# Mutational analysis of a minibinder against an adenine-specific DNA methylase

The target is an adenine-specific DNA methylase from Methanococcus maripaludis, or possibly one domain of it. The binding site spans strands bearing aliphatic side chains, largely polar loops and neighbouring helices.

Target sequence: MKIVRKFAPTSKNTFSIGPVKKLIKRYQNHQLVSIDPFANTSKLAKITNDLDPEMPTDYHLDALDFLKRFEANSVDLVLYDPPFTPRQVADCYKKFDRTVNKETTQISYWWNQKRELSRIVKPGGIVIGCGYNSNGCGKKYGFSLKEILLVAHGSNHNDTIVTVDQKVQSKIYELVNYDINSIKSV

The starting design is a 64-residue minibinder with two helices joined by a loop: QEEADLLIYLMKQRLKQFVEEYEEYEEFREDGGHGSEEDFEELVEDFVDNMKELLEAYIEAEKQ

Predicted starting complex, target first:
Amino acid sequence: MKIVRKFAPTSKNTFSIGPVKKLIKRYQNHQLVSIDPFANTSKLAKITNDLDPEMPTDYHLDALDFLKRFEANSVDLVLYDPPFTPRQVADCYKKFDRTVNKETTQISYWWNQKRELSRIVKPGGIVIGCGYNSNGCGKKYGFSLKEILLVAHGSNHNDTIVTVDQKVQSKIYELVNYDINSIKSV
Amino acid sequence: QEEADLLIYLMKQRLKQFVEEYEEYEEFREDGGHGSEEDFEELVEDFVDNMKELLEAYIEAEKQ
């Protein structure tokens, strides 16, 4: 795993921050199937979604419904910048006249999406995530953290944390899970 | 070495974030938010799994 820290000013759109955009370009090319379920105004991915109907995205679906439209092992790259907290999730749903139910609690919100990411992302495919923490997509869903980029914005500001997760191939995934399961079961 | 120092920094930040997540979960639940015991268990599992992954990376970085 590679970890680096860079300095840059903040931005309303995380993926437009200079070091972050440079990171994304290392994984992009024009032949890839790329998606962004929380695109806002970003046009970096080929297929874009945002729940806000005023955004210039291809779709205006709930993010989970958007992810479910893709077949298993069909996506090369995901740009993933969801709401950061359960309160932000609840506020987002209230704004667009939706409710959280027993199947999609505020905390299960990311879990359901990460499970769909595991299904749709090709082996060797990439998720570039931005979030509150360094969890990434999770080893239990077949992902391995490849890179972490920390973007410092100056004193008294938390770093923006960007994770690069790679969907492991079957043989590699089985070896990694064996080691992790042995550690956990004790 | 620089990677090892960044991993220590990140583990410290993750611990701070977990404390904030726990406090926010408790506050949100007291305000009538949609949370469950399973949701809390997921917060703890996510924290433990991430810390293990960062610690493994730190140990590997120190070998160099």

In the binder's first helix, Leu6, Leu7, Tyr9 and Leu10 cover the target strands around Ile3, Ile148 and Leu150, while binder Arg14 and Gln17 meet the target loop running from Tyr132 to Asn135. Acidic residues in the second helix face target Lys140. All structures and binding effects described here are computed rather than measured. Mutations always refer to the binder.

## Glu20Asp + Glu21Met

Glu20Asp + Glu21Met scores about level with the starting design, which is retained. These first-helix positions give up hydrogen bonds to target Tyr132 and Asn133, but the methionine lies against target Trp110 and Tyr132. Nonpolar contact may compensate for the polar losses.

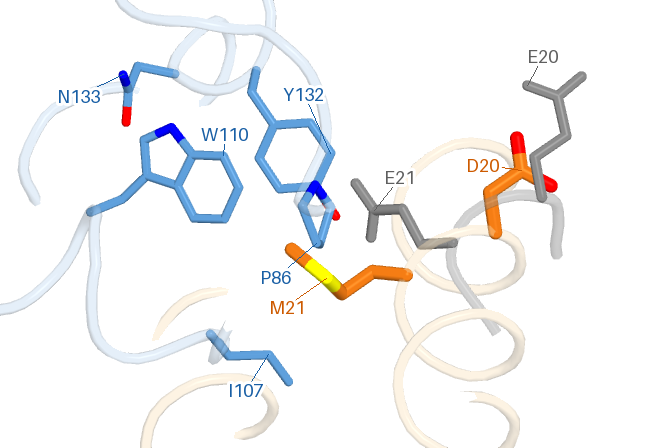
Glu20Asp + Glu21Met near target Trp110, Tyr132 and Asn133, with old side chains gray, new ones orange and target residues blue. Here and below, any dashes link polar atoms that lie close in one sampled model; the text follows the consensus of the predictions, so the two can differ.

## Glu3Asp + Asn50Ser

Predicted affinity is lower for Glu3Asp + Asn50Ser. The aspartate only grazes target Ile3, and the serine, in the second helix, loses the asparagine's hydrogen bonds to target Ser134. Both replacements keep similar chemistry but appear too short.

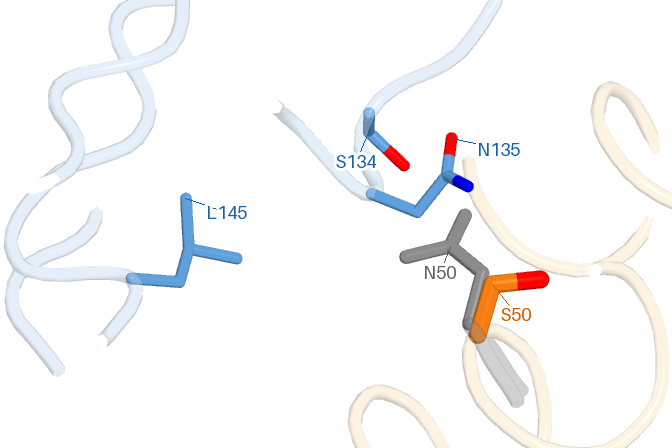
Asn50Ser beside target Ser134 and Asn135.

## Asp39Asn + Asp49Pro

Asp39Asn + Asp49Pro is predicted to destabilize the complex. Binder loop position 39 loses its contact with target Ile107. Position 49 has no lasting target contact in either form, but proline lacks a backbone hydrogen-bond donor and may distort the second helix.

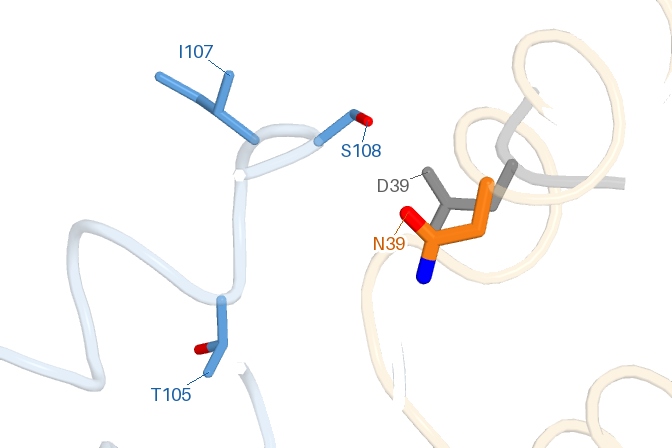
Asp39Asn near target Ile107 and Ser108.

## Glu42Leu + Glu45Lys

Glu42Leu + Glu45Lys leaves predicted affinity essentially unchanged and is not kept. The second helix loses its salt bridges to target Lys140, while position 42 trades target Trp111 for Ile107. Those bridges may contribute little, or new contacts may offset their loss.

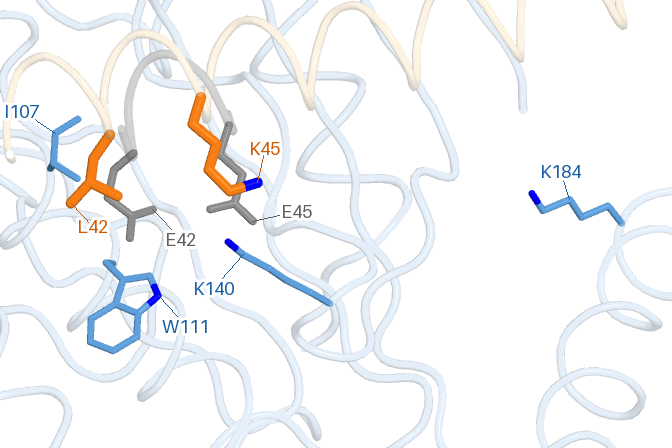
Glu42Leu + Glu45Lys with target Ile107, Trp111 and Lys140.

## Leu6Phe + Glu27Arg + Glu56His

The variant Leu6Phe + Glu27Arg + Glu56His underperforms the starting design in silico. The phenylalanine exchanges target Val4 for Leu150, and the histidine makes no persistent contact. The arginine brings positive charge close to target Arg87, so repulsion is a plausible contributor.

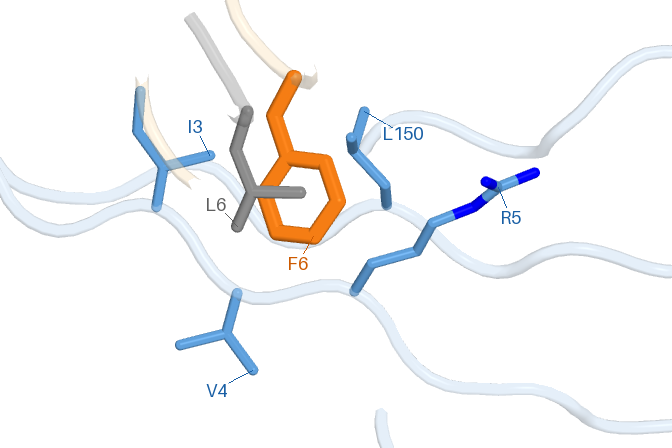
Leu6Phe among target Ile3, Val4, Arg5 and Leu150.

## Asp31Gly + Glu53Ala

Asp31Gly + Glu53Ala scores below the starting design. The alanine cannot reach target Leu145, against which the glutamate rests. Binder Asp31 only brushes target Arg87, so any cost of glycine may come from loosening the first helix.

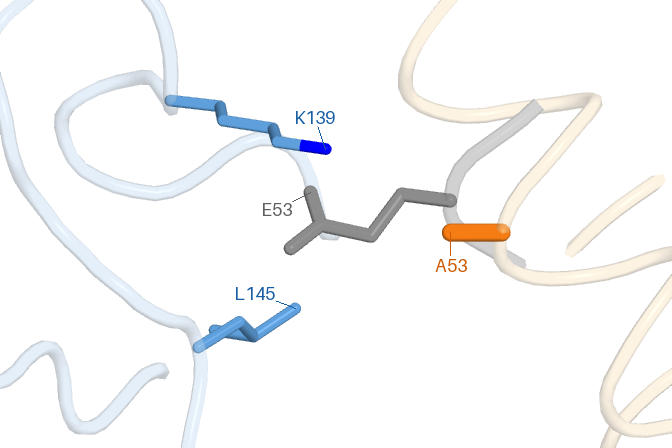
Glu53Ala opposite target Lys139 and Leu145.

## Glu3Ala + Tyr9Phe

Glu3Ala + Tyr9Phe is predicted to bind about as well as the starting design. The aromatic ring stays on target Leu150 but leaves Asp159, and the alanine largely withdraws from target Ile3. In this background, neither the tyrosine hydroxyl nor the glutamate seems essential.

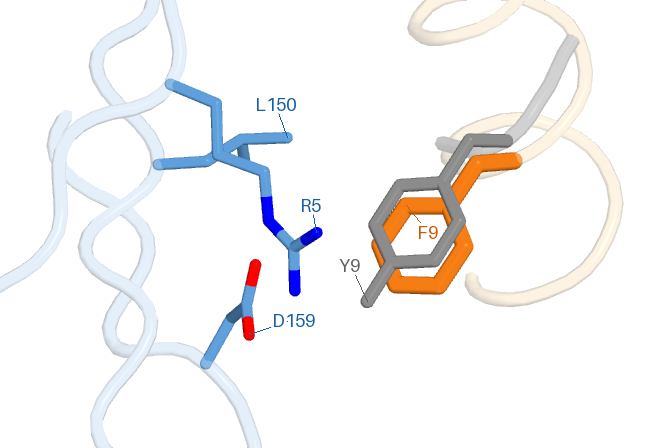
Tyr9Phe with target Arg5, Leu150 and Asp159.

## Gln17Asn + Val48Lys

No appreciable change is predicted for Gln17Asn + Val48Lys. The shorter amide loses a hydrogen bond to the backbone of target Tyr132, and position 48 remains outside the interface. This suggests that the glutamine's bond is dispensable.

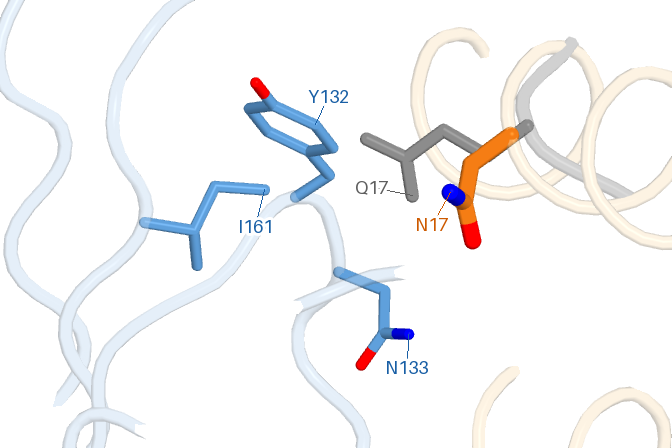
Gln17Asn beside target Tyr132 and Asn133.

## Glu21Asp + Asp31Met

Glu21Asp + Asp31Met roughly matches the starting design in silico, leaving the latter as the best design so far. Position 21 switches its hydrogen bond from target Asn133 to Tyr132, apparently an even exchange. The methionine finds no stable partner.

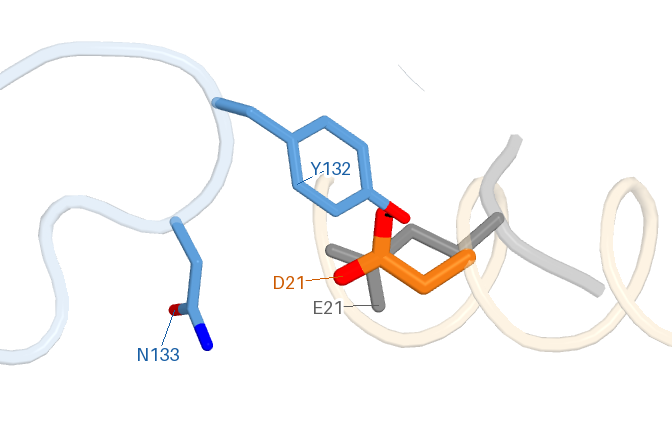
Glu21Asp near target Tyr132 and Asn133.

## Arg14Asp + Phe18Tyr + Gly35Lys + Glu42Asn

Arg14Asp + Phe18Tyr + Gly35Lys + Glu42Asn scores above the starting design and becomes the best design so far. Whereas the arginine hydrogen-bonds to target Asn135, the aspartate bonds to both backbone and side chain of target Ser134. The asparagine replaces a salt bridge to target Lys140 with a hydrogen bond, and positions 18 and 35 form no lasting contacts. A compact carboxylate plausibly suits the target loop's donors, although its effect is not isolated.

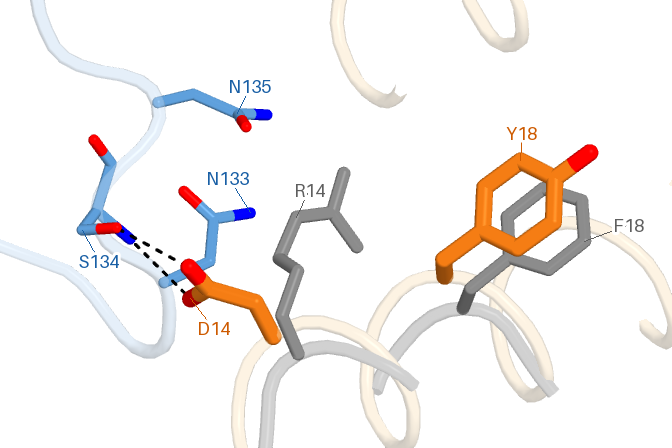
Arg14Asp + Phe18Tyr by target Asn133, Ser134 and Asn135.

## Gln17Ala + Asp39Pro

Predicted affinity is higher with Gln17Ala + Asp39Pro, and both mutations are carried forward. The alanine still touches target Tyr132, while binder Gln13 now meets target Asp159 and binder Glu21 meets target Pro86. A smaller side chain may let the helix settle closer. The proline, which only skims target Ile107, may stiffen the binder's loop.

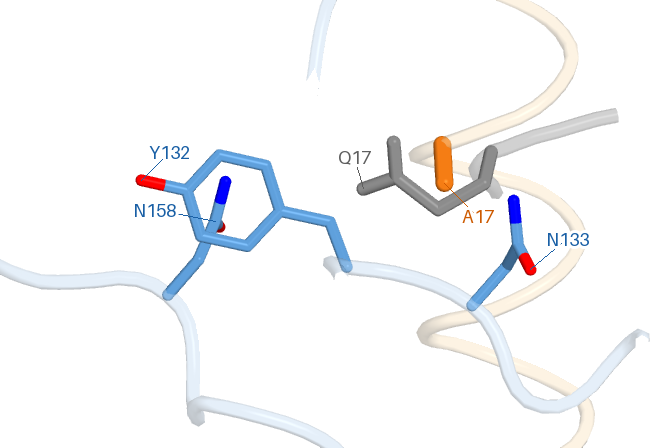
Gln17Ala facing target Tyr132, Asn133 and Asn158.

## Tyr25Arg + Glu37Tyr + Glu38His + Asn42His

Tyr25Arg + Glu37Tyr + Glu38His + Asn42His is predicted to bind worse than the best design so far. The arginine preserves much of the tyrosine's packing but bonds to the target backbone at Thr105 instead of Gln106 and Ile107. In the binder's loop, position 37 loses a salt bridge to target Lys102 and position 38 leaves target Ile107. Position 42 is disengaged before and after, so the other changes are likelier causes.

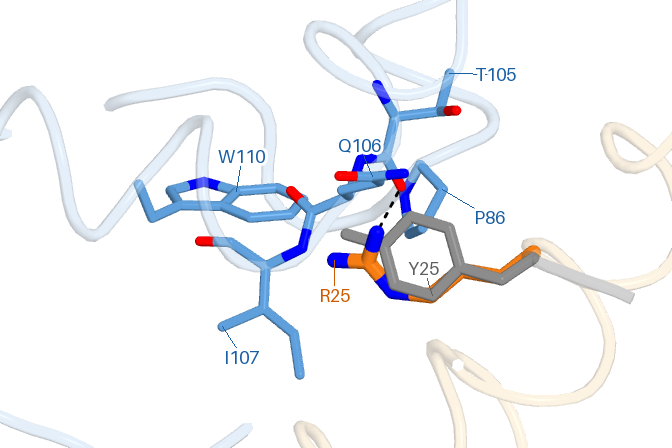
Tyr25Arg with target Pro86, Thr105, Gln106 and Ile107.

## Leu10Gln + Glu24Leu + His34Tyr + Leu54Ala

Leu10Gln + Glu24Leu + His34Tyr + Leu54Ala scores far below the best design so far. No reliable binding geometry emerges, so only the former contacts offer clues. Glutamine probably suits the hydrophobic patch of target Ile3, Ile148, Leu150 and Ile161 poorly, and a leucine side chain cannot reproduce the glutamate's hydrogen bond to the backbone of target Arg87.

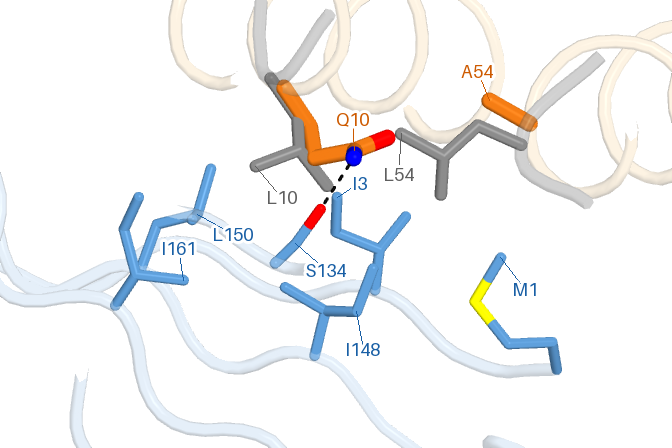
Leu10Gln + Leu54Ala with target Ile3, Ile148, Leu150 and Ile161.

## Phe28Leu + Asp31Glu + Gly33Glu

Phe28Leu + Asp31Glu + Gly33Glu is predicted to stabilize the complex and becomes the best design so far. Late in the first helix, the leucine retains contact with target Pro86, and the longer acid at position 31 forms a salt bridge with target Arg87. Binder Glu33 rests against target Lys94 while its backbone bonds to target Thr105. Together, these mutations appear to complement a basic part of the site.

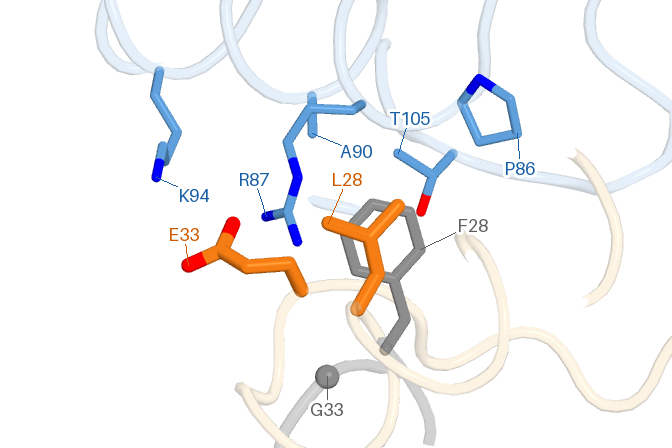
Phe28Leu + Gly33Glu near target Pro86, Arg87, Lys94 and Thr105.

## Gln13Phe + Asp14Arg + Glu20Tyr + Leu54Ser

Predicted affinity is much lower for Gln13Phe + Asp14Arg + Glu20Tyr + Leu54Ser, and the variant cannot be placed on the target with confidence. It removes binder Gln13, which bonds to the target backbone at Tyr132 and Asp159, and binder Asp14, the partner of target Ser134. These losses may matter, as may the polar replacement at position 54.

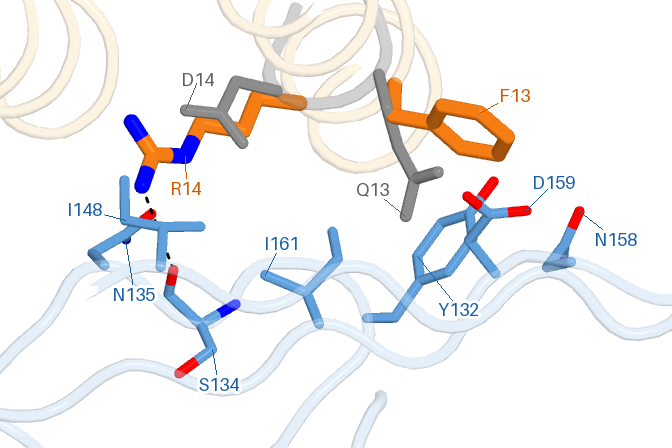
Gln13Phe + Asp14Arg with target Tyr132, Ser134 and Asp159.

## Leu6Glu + Tyr9Phe + Lys35Thr

Leu6Glu + Tyr9Phe + Lys35Thr greatly underperforms the best design so far in silico. The glutamate loses target Val4 and Arg5 and puts a charge against target Ile3, while the threonine merely grazes target Lys102. Although Tyr9Phe is tolerated in the starting background, here it removes hydrogen bonds to target Arg5 and Asp159, so Leu6Glu need not be the only cause.

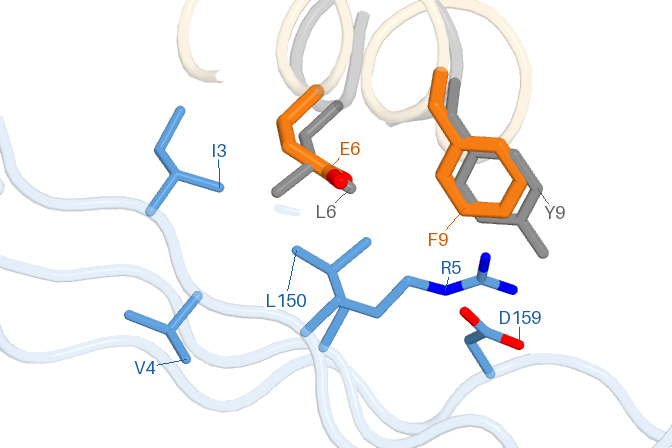
Leu6Glu + Tyr9Phe beside target Ile3, Arg5, Leu150 and Asp159.

## Leu10Val + Glu53Leu

Leu10Val + Glu53Leu is predicted to bind better and is carried forward. The valine keeps only target Ile148 and Leu150 as partners, and the new leucine lightly brushes target Met1 and Leu145. Elsewhere, binder His34 gains contact with target Ile107. The contacts do not readily explain the improvement.

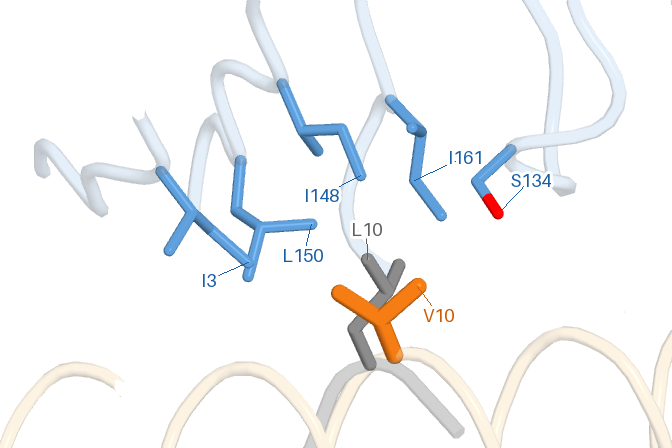
Leu10Val at the patch around target Ile148 and Leu150.

## Leu43Tyr + Leu54Gln

Leu43Tyr + Leu54Gln is predicted to destabilize the complex severely. The tyrosine maintains contact with target Ile107 and the glutamine adds a hydrogen bond to target Ser134, but binder His34 and Phe40 both leave target Ile107. Replacing these second-helix leucines may disturb the binder's own packing by more than a new bond can repay.

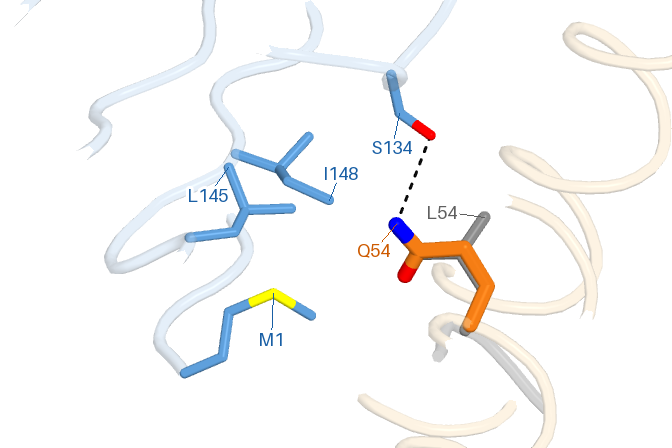
Leu54Gln near target Met1, Ser134 and Ile148.

## The final design and the preferences of the site

The best design overall is the variant that adds Leu10Val + Glu53Leu. It also inherits Arg14Asp + Phe18Tyr + Gly35Lys + Glu42Asn, Gln17Ala + Asp39Pro and Phe28Leu + Asp31Glu + Gly33Glu. It scores far above the starting design, and its interface is predicted with confidence.

Final sequence: QEEADLLIYVMKQDLKAYVEEYEEYEELREEGEHKSEEPFENLVEDFVDNMKLLLEAYIEAEKQ

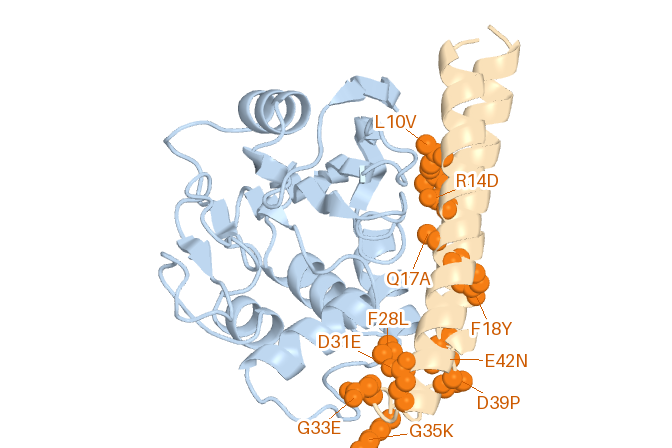
The final complex, with the target pale blue, the binder pale orange and side chains that differ from the start as orange spheres.

Because every variant combines mutations, preferences at single positions remain inferences. Over the target strands, the predictions favor aliphatic residues at binder positions 6, 7 and 10, with a tyrosine at 9 that both packs and hydrogen-bonds. Further along the first helix, they favor glutamine at 13 and aspartate at 14 to engage the target backbone, and a small residue at 17.

Around the binder's turn, the favored pattern is tyrosine at 25 and leucine at 28 against target Pro86, with glutamates at 24, 27, 31 and 33 facing target Arg87 and Lys94. Binder His34, Glu38, Phe40 and Leu43 gather around target Ile107. In the second helix, binder Asp46 pairs with target Lys140, and binder Asn50 bonds to target Ser134.

The predictions disfavor variants with polar or charged residues at binder positions 6 and 10, positive charge near target Arg87, or proline or glycine within the helices. They also favor keeping binder Leu54: it scarcely meets the target, yet every variant that replaces it scores far lower, which suggests that it supports the binder's fold.